A histidine in a loop of the target, a helix-turn-helix domain-containing protein from Mycobacteriaceae, lay amid a site otherwise built largely from helices. The binder was an antibody Fv, with VH and VL each numbered sequentially along the chain. All structures and binding effects described here were predicted by computation, and none was measured.

Target sequence: MTERHGCNSPDDSDLLTVQEAATTLRVTDRTVQRYIQQGHLKGVRLPGGRLLRVRRADVEALAKAVAL

Starting design: VH: QVQLVQSGAEVKKPGASVKVSCKASGYDVDVSFLSWVRQAPGQGIEWMGWIHFASGNANYAQKVQGRVTMTTDRSTSTAYMDLRSLRSDDTAVYYCARTILHPLRDGNLSHDLDVWGQGTTVTVSS VL: DVVMTQSPLSLPVTLGQPASISCRSSQSLLDSDGNTFLNWFQQRPGQSPRRLIYKVSNRDSGVPDRFSGSGSGTDFTLKISRVEAEDVGFYYCMQNLQLPLTFGGGTKVEIK

Backbone model:
């Protein structure tokens, strides 16, 4: 699995919505937004500036860090 | 055999910057957070903030907000703390510490500092 | 911010005798799940802090059983049942219920 960044990213499947991240972490959408605000997850804004995503790899890494 | 090894002592003049490194080994750094704290001579311990290795996201204590930048280099498993506009009261031993997260019912995460680096003495004097 | 207050500031102890260090928080460290977020750290002379105890009473790996923690809510105690020469140094409590993380002012344990 490669970690890449680019225009019209080929990694779009590697980005989760807030709702998808919340499902993965078993928390609420509001909690995921709080994690982004606090810097526990990095928010990624899509072109156009309003849509917020998080990287799947970062969500999985956070889940492992909490499960320790 | 989790280890955090920090860079060596620094002597700086007021107004300068210092960048302290913290190299992690013995665990998967990409799933971890790292906190920075400092201890001035004869003083208690003050938390400065934390950074998530994999994402580069950080949270800084208000007292140092605007003067500190924390970064990571995942390829070398090394975290950095850059403190700018140094003042004499920034003289301290600076520590990095591995951070374990515990979920709280209110949706926050608690931060637990389980393994510490050896410390880096930063002296700020004219 | 949660203020952490330790006493005593200095604790001279005879080898082989017990030592007791108190820590109080300005607000409860109990979360809604019944966990209490209070840690103890040891700092030997010239060394970095080492975590001894987490969540009030859980000893960290490699910590001798002469160290024990207790307490609830806002009032906590670290005990050393029989002080040894290697126990000299500073001890700090820390709360990790909320940011910013805050530490007690420290207690210096020394042999008299």
């Amino acid at each position: 699995m490669t970690e890449r960044h680019g225009c019209n990213s080929p990694d779009d499947s590697d980005l989760l919505t807030v709702q998808e991240a919340a499902t993965t972490l078993r928390v609420t959408d509001r909690t995921v937004q709080r994690y982004i605000q606090q810097g526990h997850l990095k928010g990624v804004r899509l072109p156009g500036g309003r849509l917020l995503r998080v990287r799947r790899a970062d969500v999985e890494a956070l889940a492992k860090a909490v499960a320790l | 055999q989790v280890q955090l090894v920090q860079s060596g002592a620094e002597v700086k003049k007021p107004g300068a910057s210092v960048k302290v490194s913290c190299k992690a080994s013995g665990y998967d750094v990409d799933v971890s957070f790292l906190s920075w704290v400092r201890q001035a001579p004869g003083q208690g311990i003050e938390w400065m903030g934390w950074i998530h290795f994999a994402s580069g996201n950080a949270n800084y204590a208000q007292k140092v907000q605007g003067r500190v930048t924390m970064t990571t280099d995942r390829s070398t498993s090394t975290a950095y703390m850059d403190l700018r506009s140094l003042r004499s009261d920034d003289t301290a031993v600076y520590y990095c510490a591995r951070t374990i997260l515990h979920p709280l019912r209110d949706g926050n995460l608690s931060h637990d500092l389980d393994v510490w680096g050896q410390g880096t003495t930063v002296t700020v004097s004219s | 911010d949660v203020v952490m207050t330790q006493s005593p500031l200095s604790l001279p102890v005879t080898l082989g005798q017990p030592a007791s260090i108190s820590c109080r928080s300005s607000q409860s460290l109990l979360d809604s799940d019944g966990n209490t977020f209070l840690n103890w750290f040891q700092q030997r002379p010239g060394q970095s802090p080492r975590r001894l105890i987490y969540k009030v009473s859980n000893r960290d790996s490699g910590v001798p059983d002469r160290f024990s923690g207790s307490g609830s809510g806002t009032d906590f105690t670290l005990k050393i049942s029989r002080v040894e020469a290697e126990d000299v140094g500073f001890y700090y409590c820390m709360q990790n219920l909320q940011l910013p993380l805050t530490f007690g002012g420290g207690t210096k344990v020394e042999i008299k």

In the starting model, target His40 packed against VH Phe33, Trp50, Leu109 and His111, and was hydrogen-bonded to His111. Nearby, CDR-H2 met target Gly39 and Lys42, CDR-H3 reached target Arg34, Tyr35, Gln38 and Val66, and CDR-H1 touched target Leu62 and Lys64. Each candidate was made from the best design so far and compared with it.

The candidate carrying VH S55N showed no appreciable change in predicted affinity. Serine and asparagine at this CDR-H2 position both only grazed target Asp58, so one neutral polar side chain apparently served as well as the other. The swap was not kept.

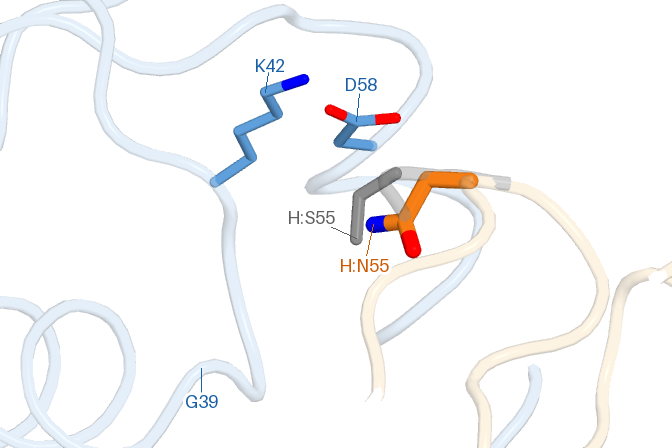
VH S55N is shown with target Gly39, Lys42 and Asp58, the old side chain in gray, the new one in orange and target residues in blue. Here and below, any dashes link polar atoms that lie close in one sampled model; only those that persist from model to model count as bonds in the text.

For VH L101I/P103L, the computed verdict was neutral. Both CDR-H3 positions still packed on target Val66, and Ile101 also reached target Leu62. The binder shifted, gaining contacts that included a hydrogen bond from VH Asn57 to target Asp58, but losing packing on target Gly39 and Lys64 and between VH Phe33 and target His40. Gains and losses may have cancelled, and the pair was set aside.

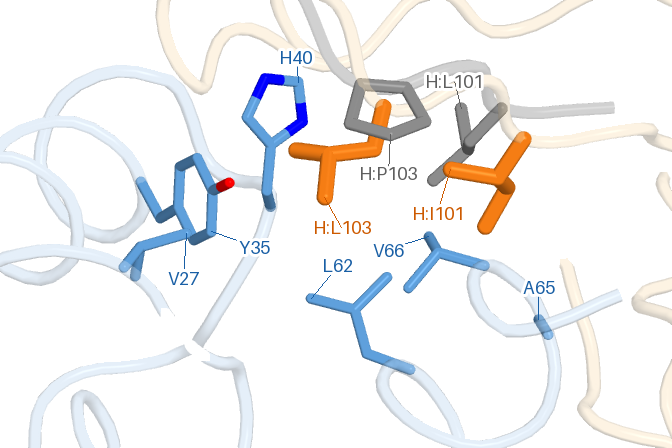
VH L101I/P103L is shown with target Val27, Tyr35, His40, Leu62, Ala65 and Val66.

Introduced into the starting design, VH N57A produced a predicted gain in binding. The CDR-H2 asparagine had packed on target Lys42, whereas alanine made no steady contact in this model. The pose shifted, and VH Trp50 left target Gly39. No new contact accounted for the gain, although a smaller side chain may have been easier to accommodate beside the target loop. This candidate became the best design so far.

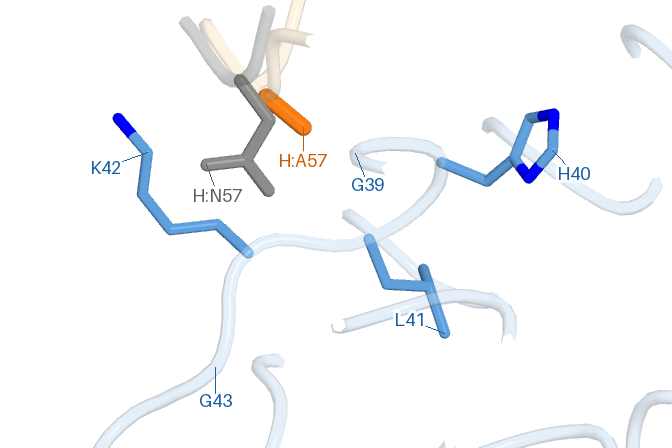
VH N57A is shown with target Gly39, His40, Leu41, Lys42 and Gly43.

The VH L109F variant was predicted to engage the target about as strongly as the best design so far. In that design's shifted pose, CDR-H3 Leu109 had no steady partner. Phenylalanine packed on target Tyr35, His40 and Val66, and VH Leu101 also met target His40. The added packing brought no evident benefit, and leucine was retained.

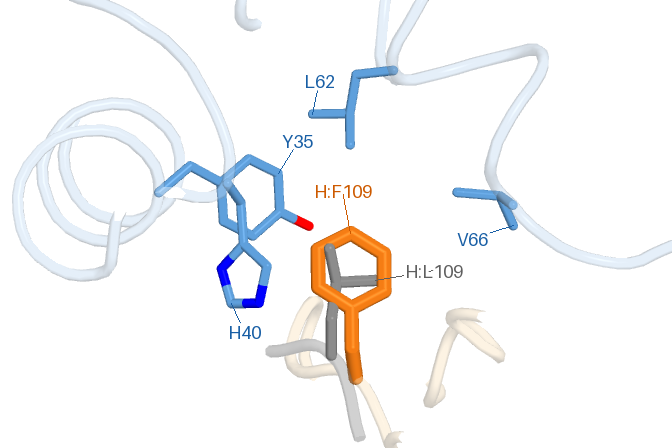
VH L109F is shown with target Tyr35, His40, Leu62 and Val66.

According to the structural model, VH S55D decreased binding. Serine had made no steady contact, while aspartate brushed target Val66 in a displaced pose that separated VH Phe33 from target Leu62. Since the similarly sized asparagine had been tolerated, repulsion from target Asp58, which this position had bordered at the start, was a plausible cause. The swap was dropped.

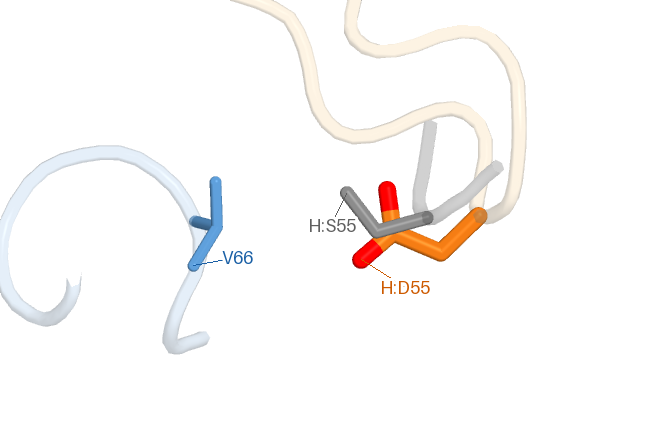
VH S55D is shown with target Val66, the old binder laid onto the new pose.

Compared with the best design so far, the candidate carrying VH W50E/A57V showed a large loss of predicted affinity. Neither original CDR-H2 residue had a steady contact at this stage, and the variant could not be placed reliably on the target. Replacing a broad aromatic ring with a charge, or alanine with a branched side chain, might each have disturbed the fit. Their effects could not be separated, and both were discarded.

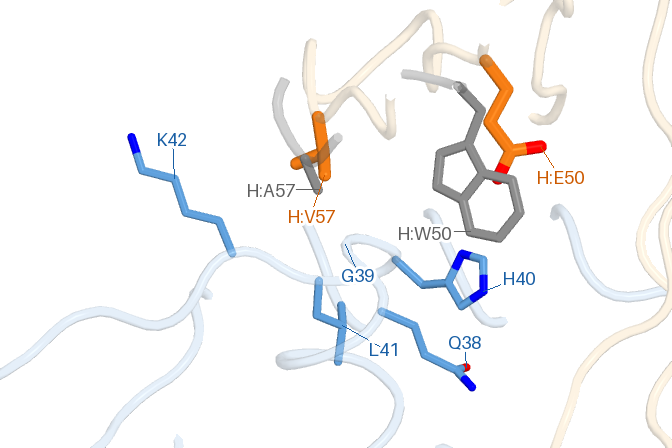
VH W50E/A57V is shown with target Gln38, Gly39, His40, Leu41 and Lys42.

For VH A57G, the modelled effect on binding was unfavorable. Alanine had lacked a steady partner, and glycine only skimmed target Asp58, so the contacts explained little. Removing the methyl group may have loosened CDR-H2. With asparagine also ranking below alanine, the position appeared to suit a small side chain better than a larger polar one or none. Alanine stayed.

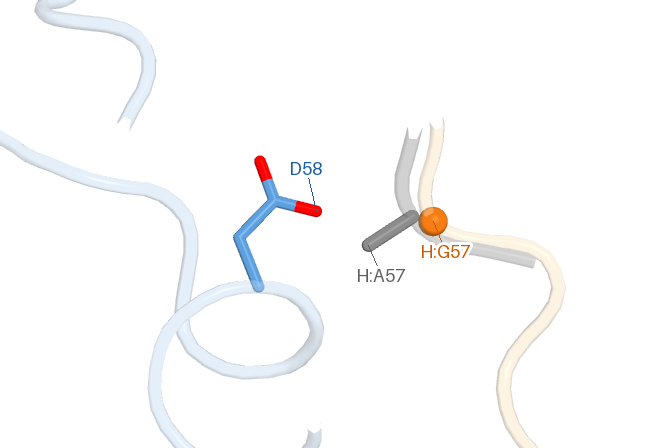
VH A57G is shown with target Asp58, the old binder laid onto the new pose.

Placed in the best design so far, VH N108D yielded a computed gain in binding. This CDR-H3 asparagine no longer had a steady contact, whereas aspartate formed a salt bridge with target Arg34. The two side chains were almost alike in shape, which pointed to charge pairing with the arginine as the source of the gain. The swap was carried forward.

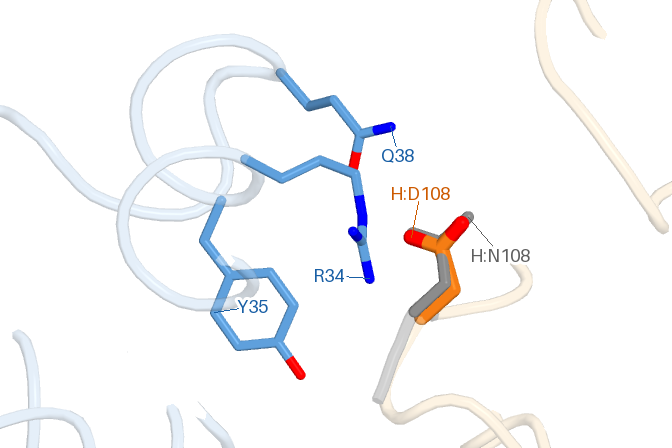
VH N108D is shown with target Arg34, Tyr35 and Gln38.

The VH H52N variant bound more strongly in the prediction than the best design so far. Histidine at this CDR-H2 position had only grazed target Ala61. Asparagine instead hydrogen-bonded to the backbone of target His40, and VH Leu101 gained packing on target Val66. A loop can leave main-chain groups free to bond, and the compact amide seemed well placed to use one. Asn52 was adopted.

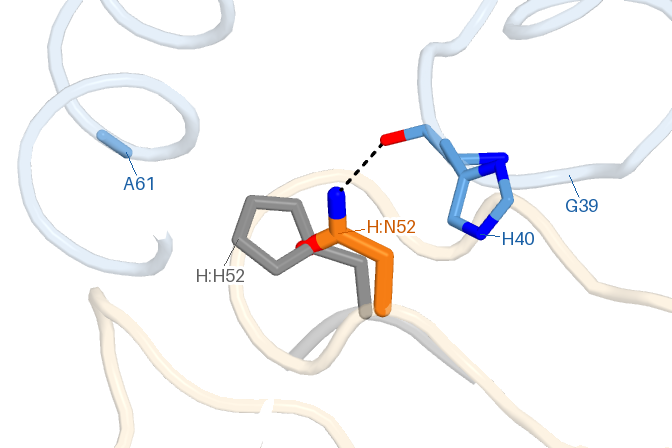
VH H52N is shown with target Gly39, His40 and Ala61.

In the model, VH F33T sharply decreased binding. The CDR-H1 phenylalanine had packed on target His40 and Leu62, and the small, polar threonine held neither. Also lost were the packing of VH Val31 on target Ala65, the hydrogen bond from VH Trp50 to the target Gly39 backbone, and the salt bridge to target Arg34. Such widespread losses suggested that the ring seated the interface as a whole. Phenylalanine was retained.

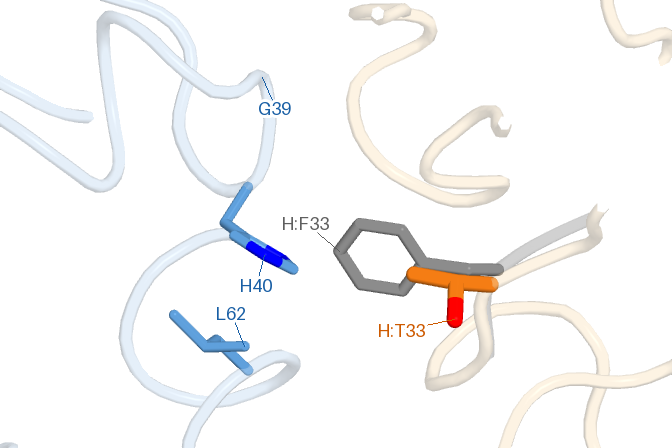
VH F33T is shown with target Gly39, His40 and Leu62.

Relative to the best design so far, the candidate carrying VH A54Y/VL L99D showed a gain in predicted affinity. In CDR-H2, alanine had just reached target Ala61, whereas tyrosine lay against target Ala57, Asp58 and Ala61. In CDR-L3, leucine had made no steady contact, and aspartate brushed target Gln38. Hydrogen bonds from VH Trp50 and Asn59 to the backbone of target Gly39 and Gln38, respectively, were lost. This comparison alone could not apportion credit between the swaps, and both were carried forward.

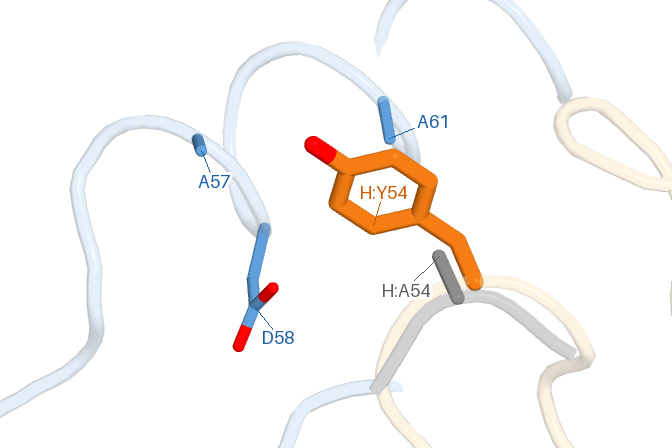
VH A54Y is shown with target Ala57, Asp58 and Ala61.

For VH S55K/A57K, the computed verdict was strongly unfavorable. By this stage VH Ser55 packed on target Asp58, and VH Ala57 rested against target Gly39, Leu41 and Lys42. With both lysines present, no reliable complex was obtained. Long, positive side chains may have crowded the loop or been repelled by target Lys42, but neither could be blamed individually. The pair was rejected.

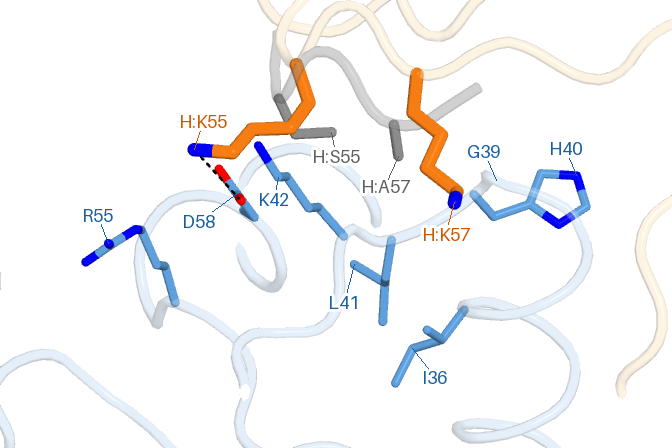
VH S55K/A57K is shown with target Ile36, Gly39, His40, Leu41, Lys42, Arg55 and Asp58.

Introduced into the best design so far, VL D60S produced no net change in predicted binding. Neither residue at this CDR-L2 position made steady contact, and the charge was probably too distant to matter. The swap was not kept.

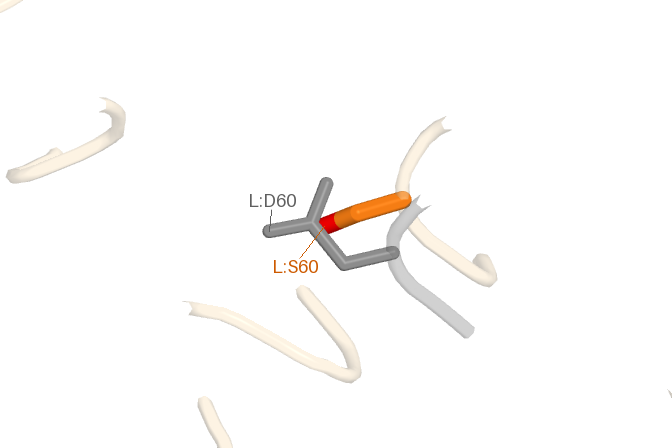
VL D60S is shown, with no target residue close enough to be drawn.

The VH R105Y variant was expected to bind about as strongly as the best design so far. Despite their place in CDR-H3, neither arginine nor tyrosine engaged the target, so the ring apparently had nothing to pack on. Arginine remained.

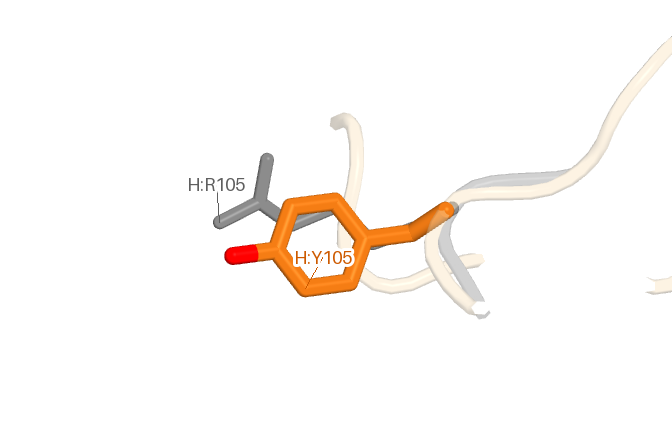
VH R105Y is shown, with no target residue within drawing range.

According to the model, VL F37Y left binding essentially unaffected. Both CDR-L1 rings stayed clear of the target, and the added hydroxyl found no partner there. Phenylalanine was kept.

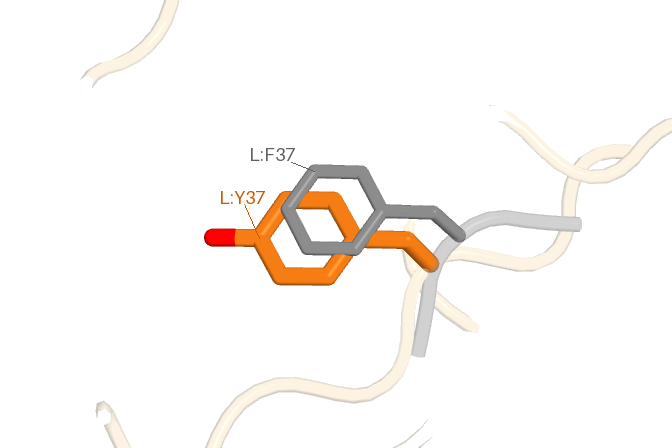
VL F37Y is shown, with no target residue near enough to appear.

Compared with the best design so far, the candidate carrying VH Y54A showed a loss of predicted affinity. Packing on target Ala57, Asp58 and Ala61 dwindled to a light touch on target Ala61. Because VL Asp99 was still present, this reversion isolated a contribution from the tyrosine, whose ring presumably covered the shallow helical surface left by the two target alanines. Tyrosine stayed.

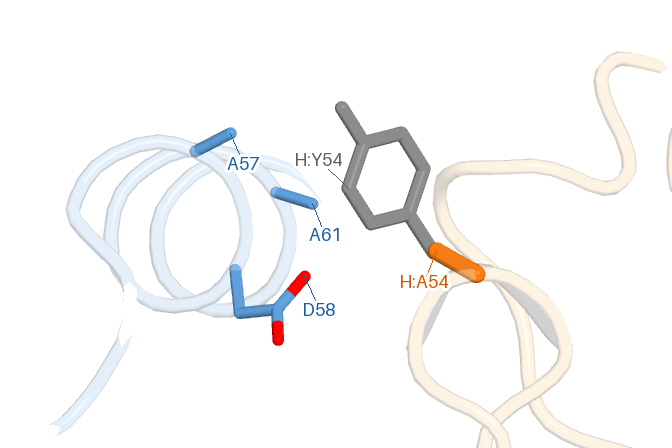
VH Y54A is shown with target Ala57, Asp58 and Ala61.

For VH N52Q, the predicted effect on binding was unfavorable. The hydrogen bond to the target His40 backbone gave way to glancing contacts with target His40, Asp58, Ala61 and Leu62. The VH Ser55 backbone gained a hydrogen bond to target Lys42, while VH Val31 left target Ala65. Glutamine offered the same amide one methylene further out and, like histidine, missed the bond, suggesting that reach and geometry mattered. Asparagine was retained.

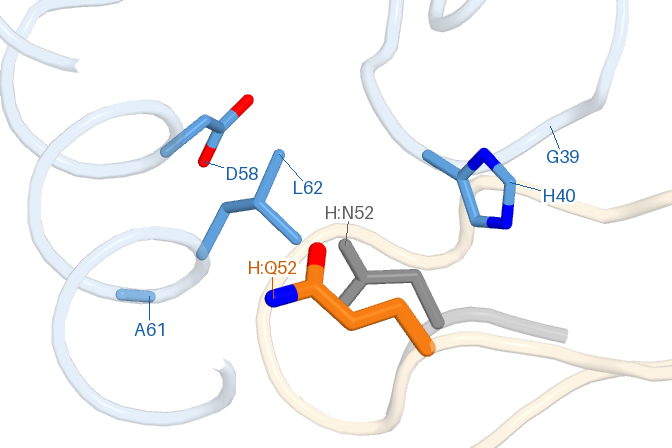
VH N52Q is shown with target Gly39, His40, Asp58, Ala61 and Leu62.

Placed in the best design so far, VL V56A made no net difference to computed binding. Neither valine nor alanine at this CDR-L2 position had a steady contact with the target, and the swap was set aside.

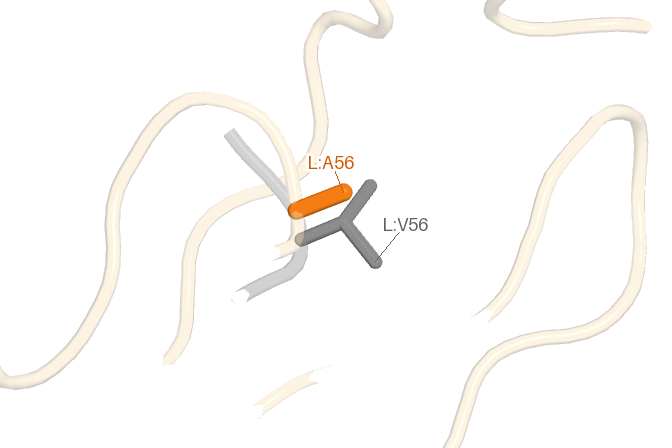
VL V56A is shown, with no target residue in range of the drawing.

The best design overall carried VH H52N/A54Y/N57A/N108D and VL L99D. It was predicted to bind far better than the starting design, through a confidently modelled interface.

Final design: VH: QVQLVQSGAEVKKPGASVKVSCKASGYDVDVSFLSWVRQAPGQGIEWMGWINFYSGAANYAQKVQGRVTMTTDRSTSTAYMDLRSLRSDDTAVYYCARTILHPLRDGDLSHDLDVWGQGTTVTVSS VL: DVVMTQSPLSLPVTLGQPASISCRSSQSLLDSDGNTFLNWFQQRPGQSPRRLIYKVSNRDSGVPDRFSGSGSGTDFTLKISRVEAEDVGFYYCMQNLQDPLTFGGGTKVEIK

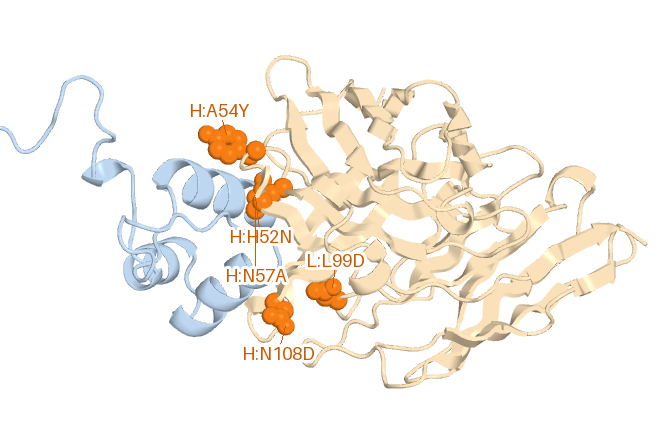
The whole final complex is shown with the target in pale blue, the binder in pale orange and side chains differing from the start as orange spheres.

Taken together, the predictions favored a VH-dominated interface built around target His40. They called for a large hydrophobic ring at VH Phe33 against target His40 and Leu62, and a short amide at VH Asn52 to bond with the target His40 backbone. On the flanking helices, they favored a carboxylate at VH Asp108 opposite target Arg34 and an aromatic side chain at VH Tyr54 over target Ala57, Asp58 and Ala61. Alanine was preferred at VH position 57 beside the target loop, and a small, neutral polar residue sufficed at VH position 55. VH Trp50 and His111 also contacted target His40, and VH Pro103 and Leu109 covered target Val66, though the individual worth of these contacts was not established.

The predictions argued against threonine in place of VH Phe33, histidine or glutamine at VH position 52, asparagine or glycine at VH position 57, and a negative charge at VH position 55. The pairs VH W50E/A57V and VH S55K/A57K were strongly disfavored. Extra hydrophobic bulk in CDR-H3 and swaps in CDR-L1 or CDR-L2 offered no computed advantage, and the separate value of VL Asp99 remained unknown.